# Shaping a nanobody against a Peribacillus amidase domain protein

The target is an amidase domain-containing protein from Peribacillus, and the sequence used here may be just one domain of it. The site spans helices, strands and loops, mixing hydrophobic side chains with polar and charged ones.

Target sequence: SRNSFQYQSQNNDCTNFVSQILFAGGKSKKKPSPVPASTSNTKYWYSYMNNDGKVPTFKKSTSWINVSDFYAFWSKTQSTKASTSKKTLISYAKVGDVIQFKKDSATRYSHSMFVYEKSDGTLYLSGHTSNYLKKNFKNIDKKWVKYRVIKF

The binder is a 121-residue nanobody (VHH) that starts as: QVQLVESGGGSVQAGGSLRLSCAASGVTGKIVSMGWFRQAPGKQREFVAAIEWFDGGTYYADSVKGRFTITRDNAKNTMYLQMDSLKPEDTAVYYCNAFIRRRGRGLYDYWGQGTQVTVSS

A model of the two together, with the target as the first chain:
């Protein structure tokens, strides 16, 4: 398996992917100076490669990779809505928004996906580990029971 | 229009190496990530490796970790897959994939035509 640093990144690969999409779409990083290997201070949002000449590692704020800290950072400036109703959130969300997901048994949201299409009365979502197939929000795994949209 | 062109496929004996390339042309937006998937006859397409374009972050399927290395050249819009210690089970058509952010809010995925890799015992 991966080393412990990359293990943490792998557990939040979905949020890392969403952060990459937002950055590619023009969202600006917020970083301290100098940039530490990581920080849990959710006033920051950044990712930089740590080039040591071996296997690359990354300087990343937890808000870049972690579902809860991503929400803590972005909800300060972006409109959000949480609901157990998919219908409510399909109405609310647009292409370019992010949806986060919570399991019935969990106290925290633990999954992030990007809305890349809105058509046919539903949202089609992208996540890195779902191998690029369209994921229909109406047909997601029943383990996900509460959702929140962050508008971008 | 965006085109992804794979190269470097072929036949090799077990234990050998191959290097795949995928060049993206006609890109009018920003590449977010590129990756390799493979499909053996009668099986579903499976993830092999991916690289995030901005920060170079890499991800590998467990079956290829330690044997395959994905890299990119941002200036050429090209990614590479170095495949070492090849096994017969690596035999498949390998597909290049890219996620590209275009103007507006859209994210689009693109696929190459695939390149055959055959590993004989």
């Amino acid at each position: 398996s991966r080393n412990s640093f990359q293990y943490q990144s792998q557990n939040n690969d979905c949020t890392n992917f969403v952060s990459q999409i937002l950055f590619a779409g023009g969202k600006s990083k917020k970083k301290p100076s100098p940039v530490p290997a990581s920080t849990s201070n959710t006033k920051y949002w950044y990712s930089y490669m740590n080039n040591d000449g071996k296997v690359p590692t990354f300087k990343k704020s937890t808000s870049w990779i972690n579902v809860s800290d991503f929400y803590a950072f972005w909800s300060k400036t972006q409109s959000t809505k949480a609901s157990t109703s998919k219908k409510t959130l399909i109405s609310y969300a647009k292409v370019g928004d992010v949806i986060q997901f919570k399991k019935d048994s969990a106290t925290r949201y633990s999954h992030s996906m990007f809305v890349y299409e809105k058509s046919d009365g539903t949202l089609y979502l992208s996540g890195h580990t779902s191998n690029y197939l369209k994921k229909n929000f109406k047909n997601i795994d029943k383990k996900w029971v509460k959702y929140r949209v962050i508008k971008f | 229009q965006v085109q992804l062109v794979e190269s470097g496929g072929g036949s090799v004996q077990a234990g050998g190496s191959l290097r795949l390339s995928c060049a993206a042309s006609g890109v009018t937006g920003k590449i977010v990530s590129m990756g390799w998937f493979r499909q053996a006859p009668g099986k579903q397409r499976e993830f092999v490796a991916a690289i995030e374009w901005f920060d170079g972050g890499t991800y590998y399927a467990d079956s290829v970790k330690g044997r395959f290395t994905i890299t990119r050249d941002n200036a050429k819009n090209t990614m590479y897959l170095q495949m070492d210690s090849l096994k017969p089970e690596d035999t498949a058509v390998y597909y290049c994939n890219a996620f590209i952010r275009r103007r507006g809010r859209g994210l689009y995925d693109y696929w190459g035509q695939g390149t055959q890799v055959t590993v004989s015992s």

Each chain is numbered sequentially, without an antibody numbering scheme. Every structure and every effect on binding described here is computed rather than measured.

Step 1. The predicted affinity with F54P is compromised. In the binder's CDR2 loop, F54 rests against the target's F23 and K29, whereas the proline variant cannot be placed reliably on the target. Proline removes the aromatic ring and restricts the backbone, and either change could be responsible.

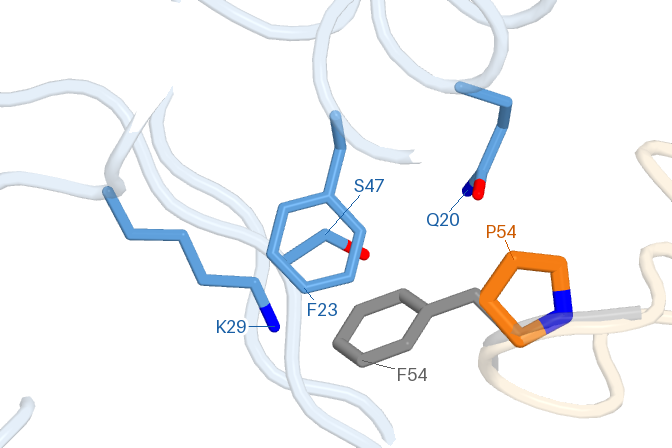
F54P beside target Q20, F23, K29 and S47, with the old side chain in gray, the new one in orange and target residues in blue. Each close-up shows one of several predicted models, with close polar atoms joined by dashes; the discussion ignores those that don't recur across predictions.

Step 2. When D55N is introduced into the starting design, modelled binding weakens. D55, also in CDR2, hydrogen bonds to target Q20 and S47, touches F58 and forms a salt bridge with K60. The variant has no dependable binding position. Asparagine is nearly the same shape as aspartate but neutral, which suggests that the negative charge matters.

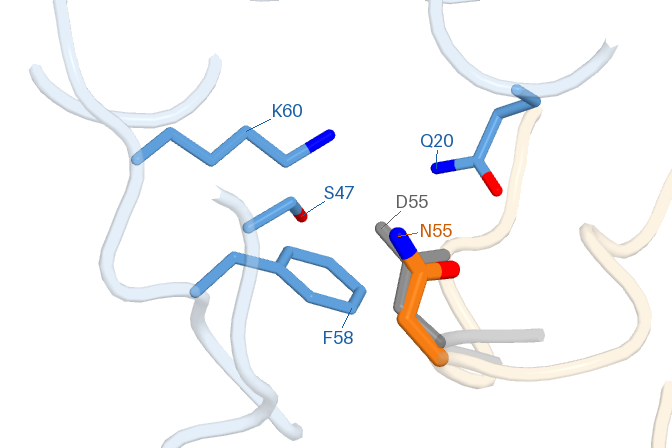
D55N overlaid on the earlier pose, with target Q20, S47, F58 and K60.

Step 3. The G57I+R101G+D109F replacements reduce predicted affinity. R101 in CDR3 hydrogen bonds to the backbone of target I21 and lies along I21, A24 and G25. Binder G57 and D109 only graze target F58 and Y132, respectively. Losing the long arginine is a plausible cause, but with simultaneous changes and no trustworthy complex, the blame cannot be assigned.

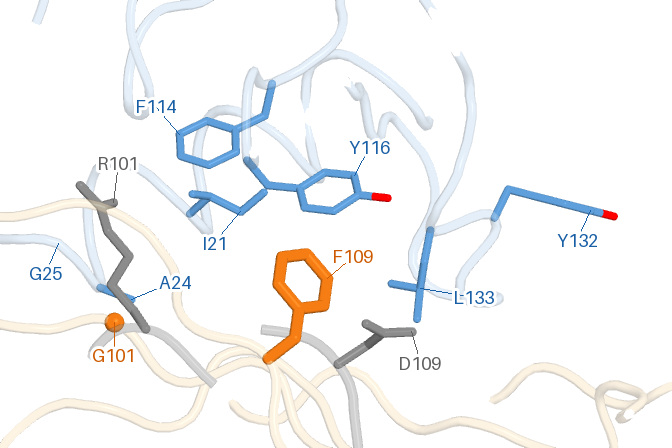
R101G and D109F near target I21, A24, G25, Y116 and Y132.

Step 4. With D55P, the binder is expected to bind less readily. No convincing arrangement emerges to replace the aspartate's links to target Q20, S47 and K60. Proline offers neither a charge nor a polar side chain, and it may distort CDR2 as well.

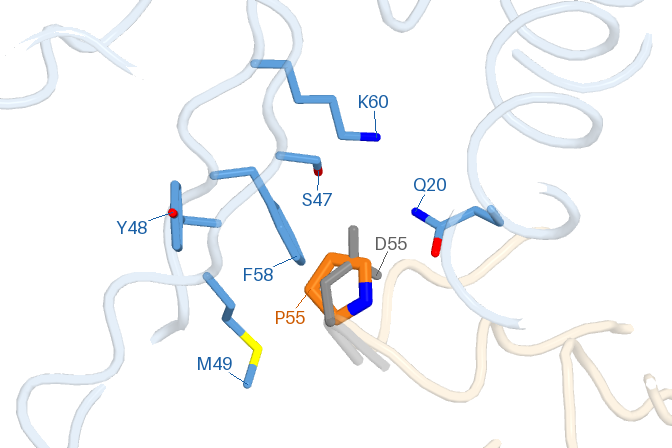
D55P with target Q20, S47, F58 and K60.

Step 5. Computed affinity for V32Y+E52D+Y59R is lower. Beforehand, V32 in CDR1 sits against target Q20 and I21. In CDR2, E52 hydrogen bonds to target N16 and Q20 and pairs with K60, while binder Y59 also bonds to N16. The variant's placement is uncertain, so the effects of extra bulk, a shorter acid and a new positive charge cannot be separated.

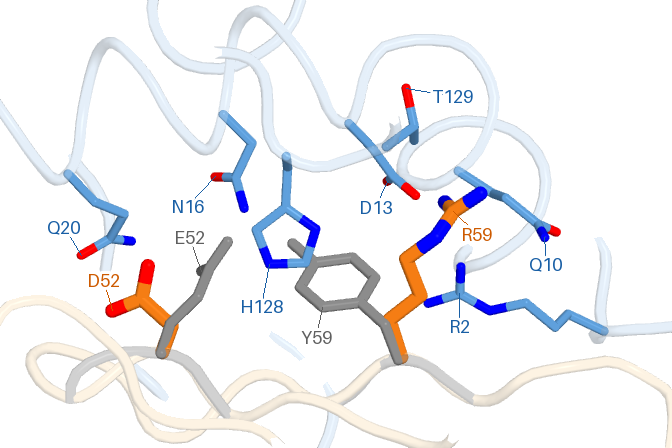
Y59R and E52D overlaid on the earlier pose, near target D13, N16, Q20 and T129.

Step 6. When L107H is introduced, predicted binding weakens. L107 in CDR3 nestles against target I21 and F114, both hydrophobic. The more polar histidine is probably a poor partner for them, although the variant gives no reliable geometry to confirm this.

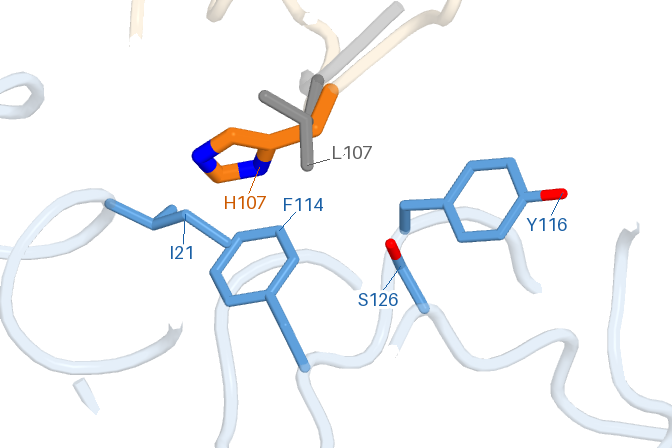
L107H overlaid on the earlier pose, with target I21, F114 and Y116.

Step 7. The G57L replacement is about neutral for predicted affinity. Leucine in CDR2 leans on target F58, which glycine hardly reaches, while binder F54 trades contact with target K29 for A24. There seems to be room for a side chain here but little reward, and the starting design remains the best so far.

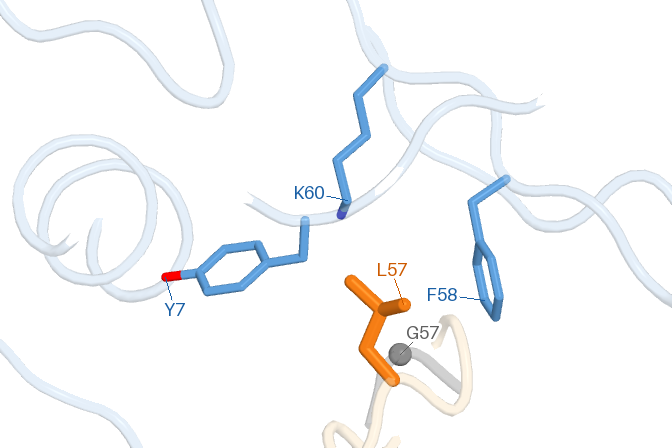
G57L beside target Y7, F58 and K60.

Step 8. With F99L, the binder is predicted to bind more readily. Phenylalanine at this CDR3 position contacts target F17, and leucine keeps that contact while adding T129 and S130. The pose shifts: binder V32 moves from target Q20 to F17, framework R45 meets target Y132, and D55 swaps its hydrogen bond with target S47 for one with N16. The smaller side chain may let the surfaces settle together better. F99L is carried forward.

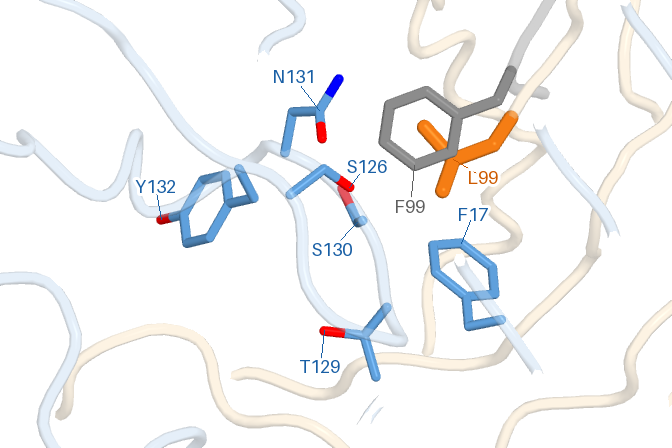
F99L with target F17, T129, S130 and Y132.

Step 9. Predicted affinity for V32I is essentially unaltered. Isoleucine touches the same target residues as valine, F17 and I21, while binder F54 loses contact with target F23. The extra carbon apparently fits without adding anything useful, so valine stays.

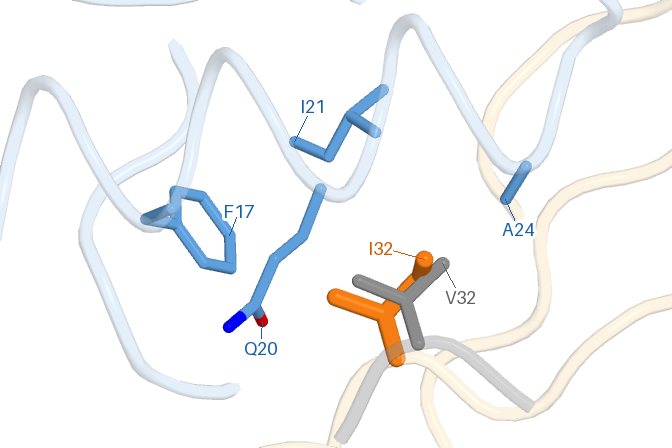
V32I among target F17, Q20, I21 and A24.

Step 10. When S33E enters the best design so far, modelled binding weakens sharply. S33 in CDR1 only brushes target F17, and the glutamate variant finds no credible placement. A longer, charged side chain may be hard to accommodate beside that aromatic ring, where it could lose water without gaining a compensating partner.

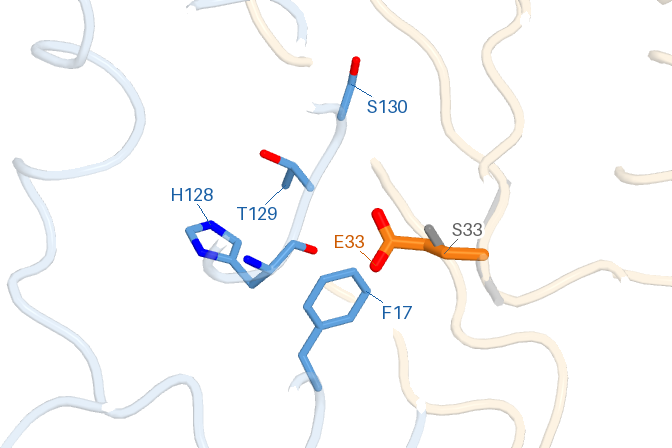
S33E overlaid on the earlier pose, with target F17, H128, T129 and S130.

Step 11. The Y59K+N97R+L99P replacements enhance predicted affinity. Binder Y59 by now scarcely reaches target N16, whereas K59 forms a salt bridge with target D13. In CDR3, N97 only skims target S130, but R97 hydrogen bonds to the backbone of T129 and lies against Y132. Binder P99 keeps target F17 and gives up T129 and S130. The pose shifts again, bringing framework F37 and F47 against target Y132 and S130, respectively. The new polar pairings look helpful, though this step credits no single replacement. All three are carried forward.

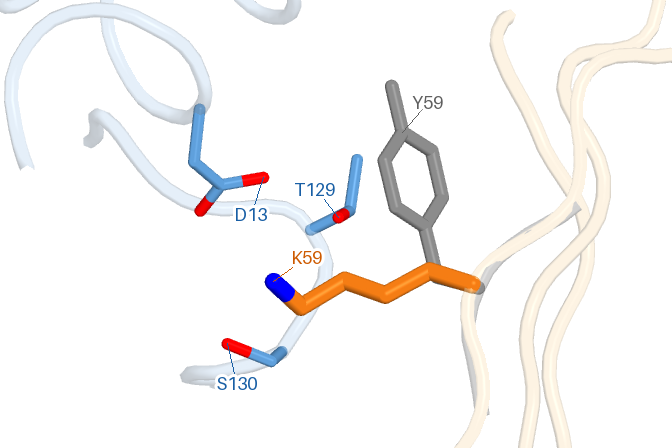
Y59K near target D13, T129 and S130, with the old binder overlaid on the new pose.

Step 12. With E52Y, the binder is expected to bind far more readily. Glutamate's hydrogen bonds to target N16 and Q20 and its salt bridge with K60 disappear. Tyrosine instead spreads across target F17, Q20 and T129 and hydrogen bonds to D13. Nearby, binder S33 gains a hydrogen bond to target T129, and F54 meets target K29. A ring with a polar tip seems to suit this partly hydrophobic patch better than an acid does. E52Y is kept.

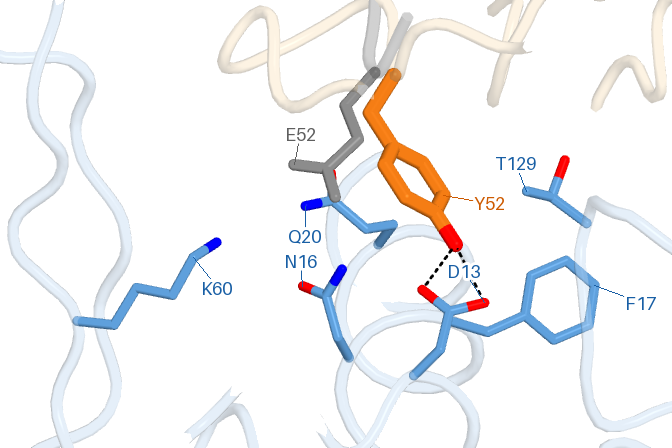
E52Y among target D13, N16, F17, Q20, K60 and T129.

Step 13. Computed affinity for R97Y+R105Y+D109T is severely compromised. All three CDR3 residues make polar contacts beforehand. R97 bonds to the target's T129 backbone, R105 bonds to its V95 and F152 backbone and pairs with its D97, and D109 forms a salt bridge with its K134. The variant removes all three charges and cannot be positioned with confidence, leaving open which change matters most.

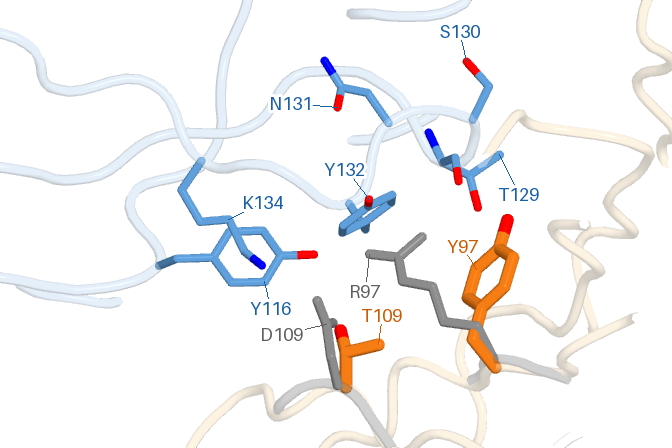
R97Y and D109T overlaid on the earlier pose, with target Y116, T129, Y132 and K134.

Step 14. When G56T is introduced, predicted binding is much weaker. Glycine in CDR2 lies at the fringe of target M49 and F58. Threonine makes fuller contact with F58, but binder S33 loses its hydrogen bond to target T129 and F54 leaves target K29. Glycine may permit a loop shape that a branched residue resists, so a local gain disturbs the wider fit.

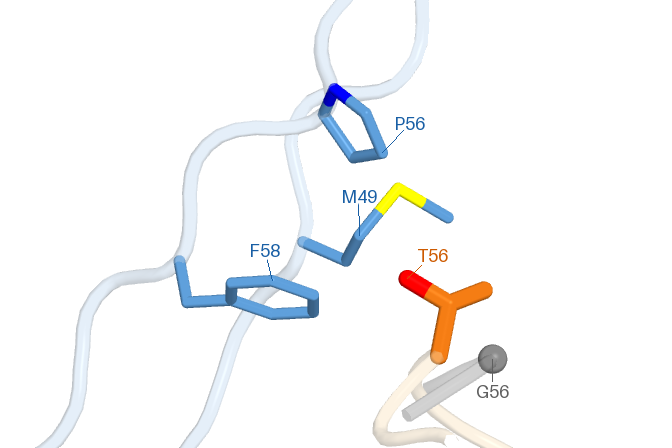
G56T beside target M49, P56 and F58.

Step 15. The R105I replacement is roughly neutral for modelled affinity. Arginine's hydrogen bonds to the target's V95 and F152 backbone and its salt bridge with target D97 vanish, leaving isoleucine just brushing V95 and G96. The contacts do not explain why this costs so little. It hints that step 13's drop comes from the other replacements, or from tyrosine itself at 105. R105 stays.

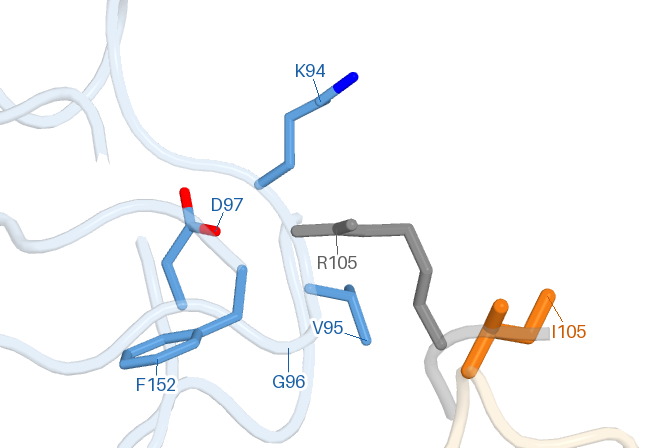
R105I near target V95, G96, D97 and F152.

Step 16. With D55S, the binder is predicted to bind far less readily. Aspartate here hydrogen bonds to target Q20 and S47 and pairs with K60, while the serine variant has no well-defined placement. Serine can hydrogen bond but is shorter and uncharged. Asparagine, proline and serine all lack the negative charge, making its loss the simplest shared explanation.

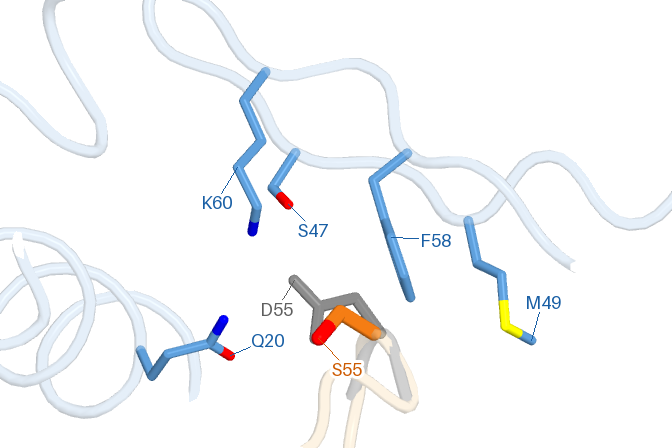
D55S overlaid on the earlier pose, with target Q20, S47 and K60.

Step 17. Predicted affinity for P99L is greatly reduced. Proline at this stage only grazes target Y116. Leucine reaches target F17, but binder S33 and Y52 lose their hydrogen bonds to target T129 and D13, and framework R45 parts from target Y132. Leucine beats phenylalanine in step 8 yet loses to proline in these new surroundings. Both results fit a preference for a compact residue that lets its neighbours engage, though proline's rigidity may also contribute.

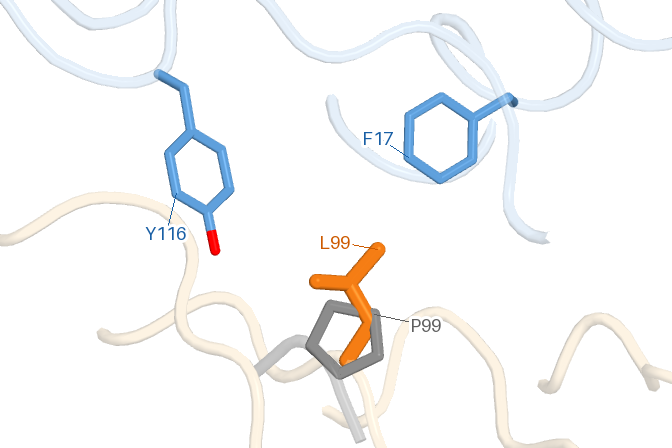
P99L with target F17 and Y116.

The best design overall is the one from step 12. It differs from the start by E52Y+Y59K+N97R+F99P, has a confidently modelled interface and is predicted to bind far better.

Final sequence: QVQLVESGGGSVQAGGSLRLSCAASGVTGKIVSMGWFRQAPGKQREFVAAIYWFDGGTKYADSVKGRFTITRDNAKNTMYLQMDSLKPEDTAVYYCRAPIRRRGRGLYDYWGQGTQVTVSS

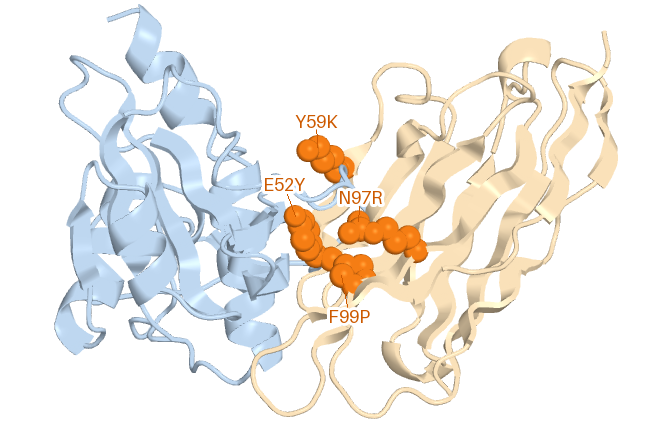
The final complex, with the target in pale blue, the binder in pale orange and side chains that differ from the start as orange spheres.

So what does this target want from a binder? In CDR2, the predictions favor tyrosine at 52 to cover target F17 and reach D13, phenylalanine at 54 against target F23 and K29, aspartate at 55 facing target K60, and glycine at 56. In CDR3, they favor a compact proline at 99 and a hydrophobic residue at 107 against target I21 and F114. Binder K59, R97, R101 and D109 add well-matched polar contacts, but they are only ever changed in groups, so their individual worth is less certain. Framework residues complete the interface around target S130 and Y132.

The predictions tolerate isoleucine at binder positions 32 and 105 and leucine at 57, without rewarding them. They argue against removing the charge at 55, putting glutamate at 33, proline at 54 or histidine at 107, and adding bulk at 56 or 99, where a new local contact comes at the expense of hydrogen bonds elsewhere.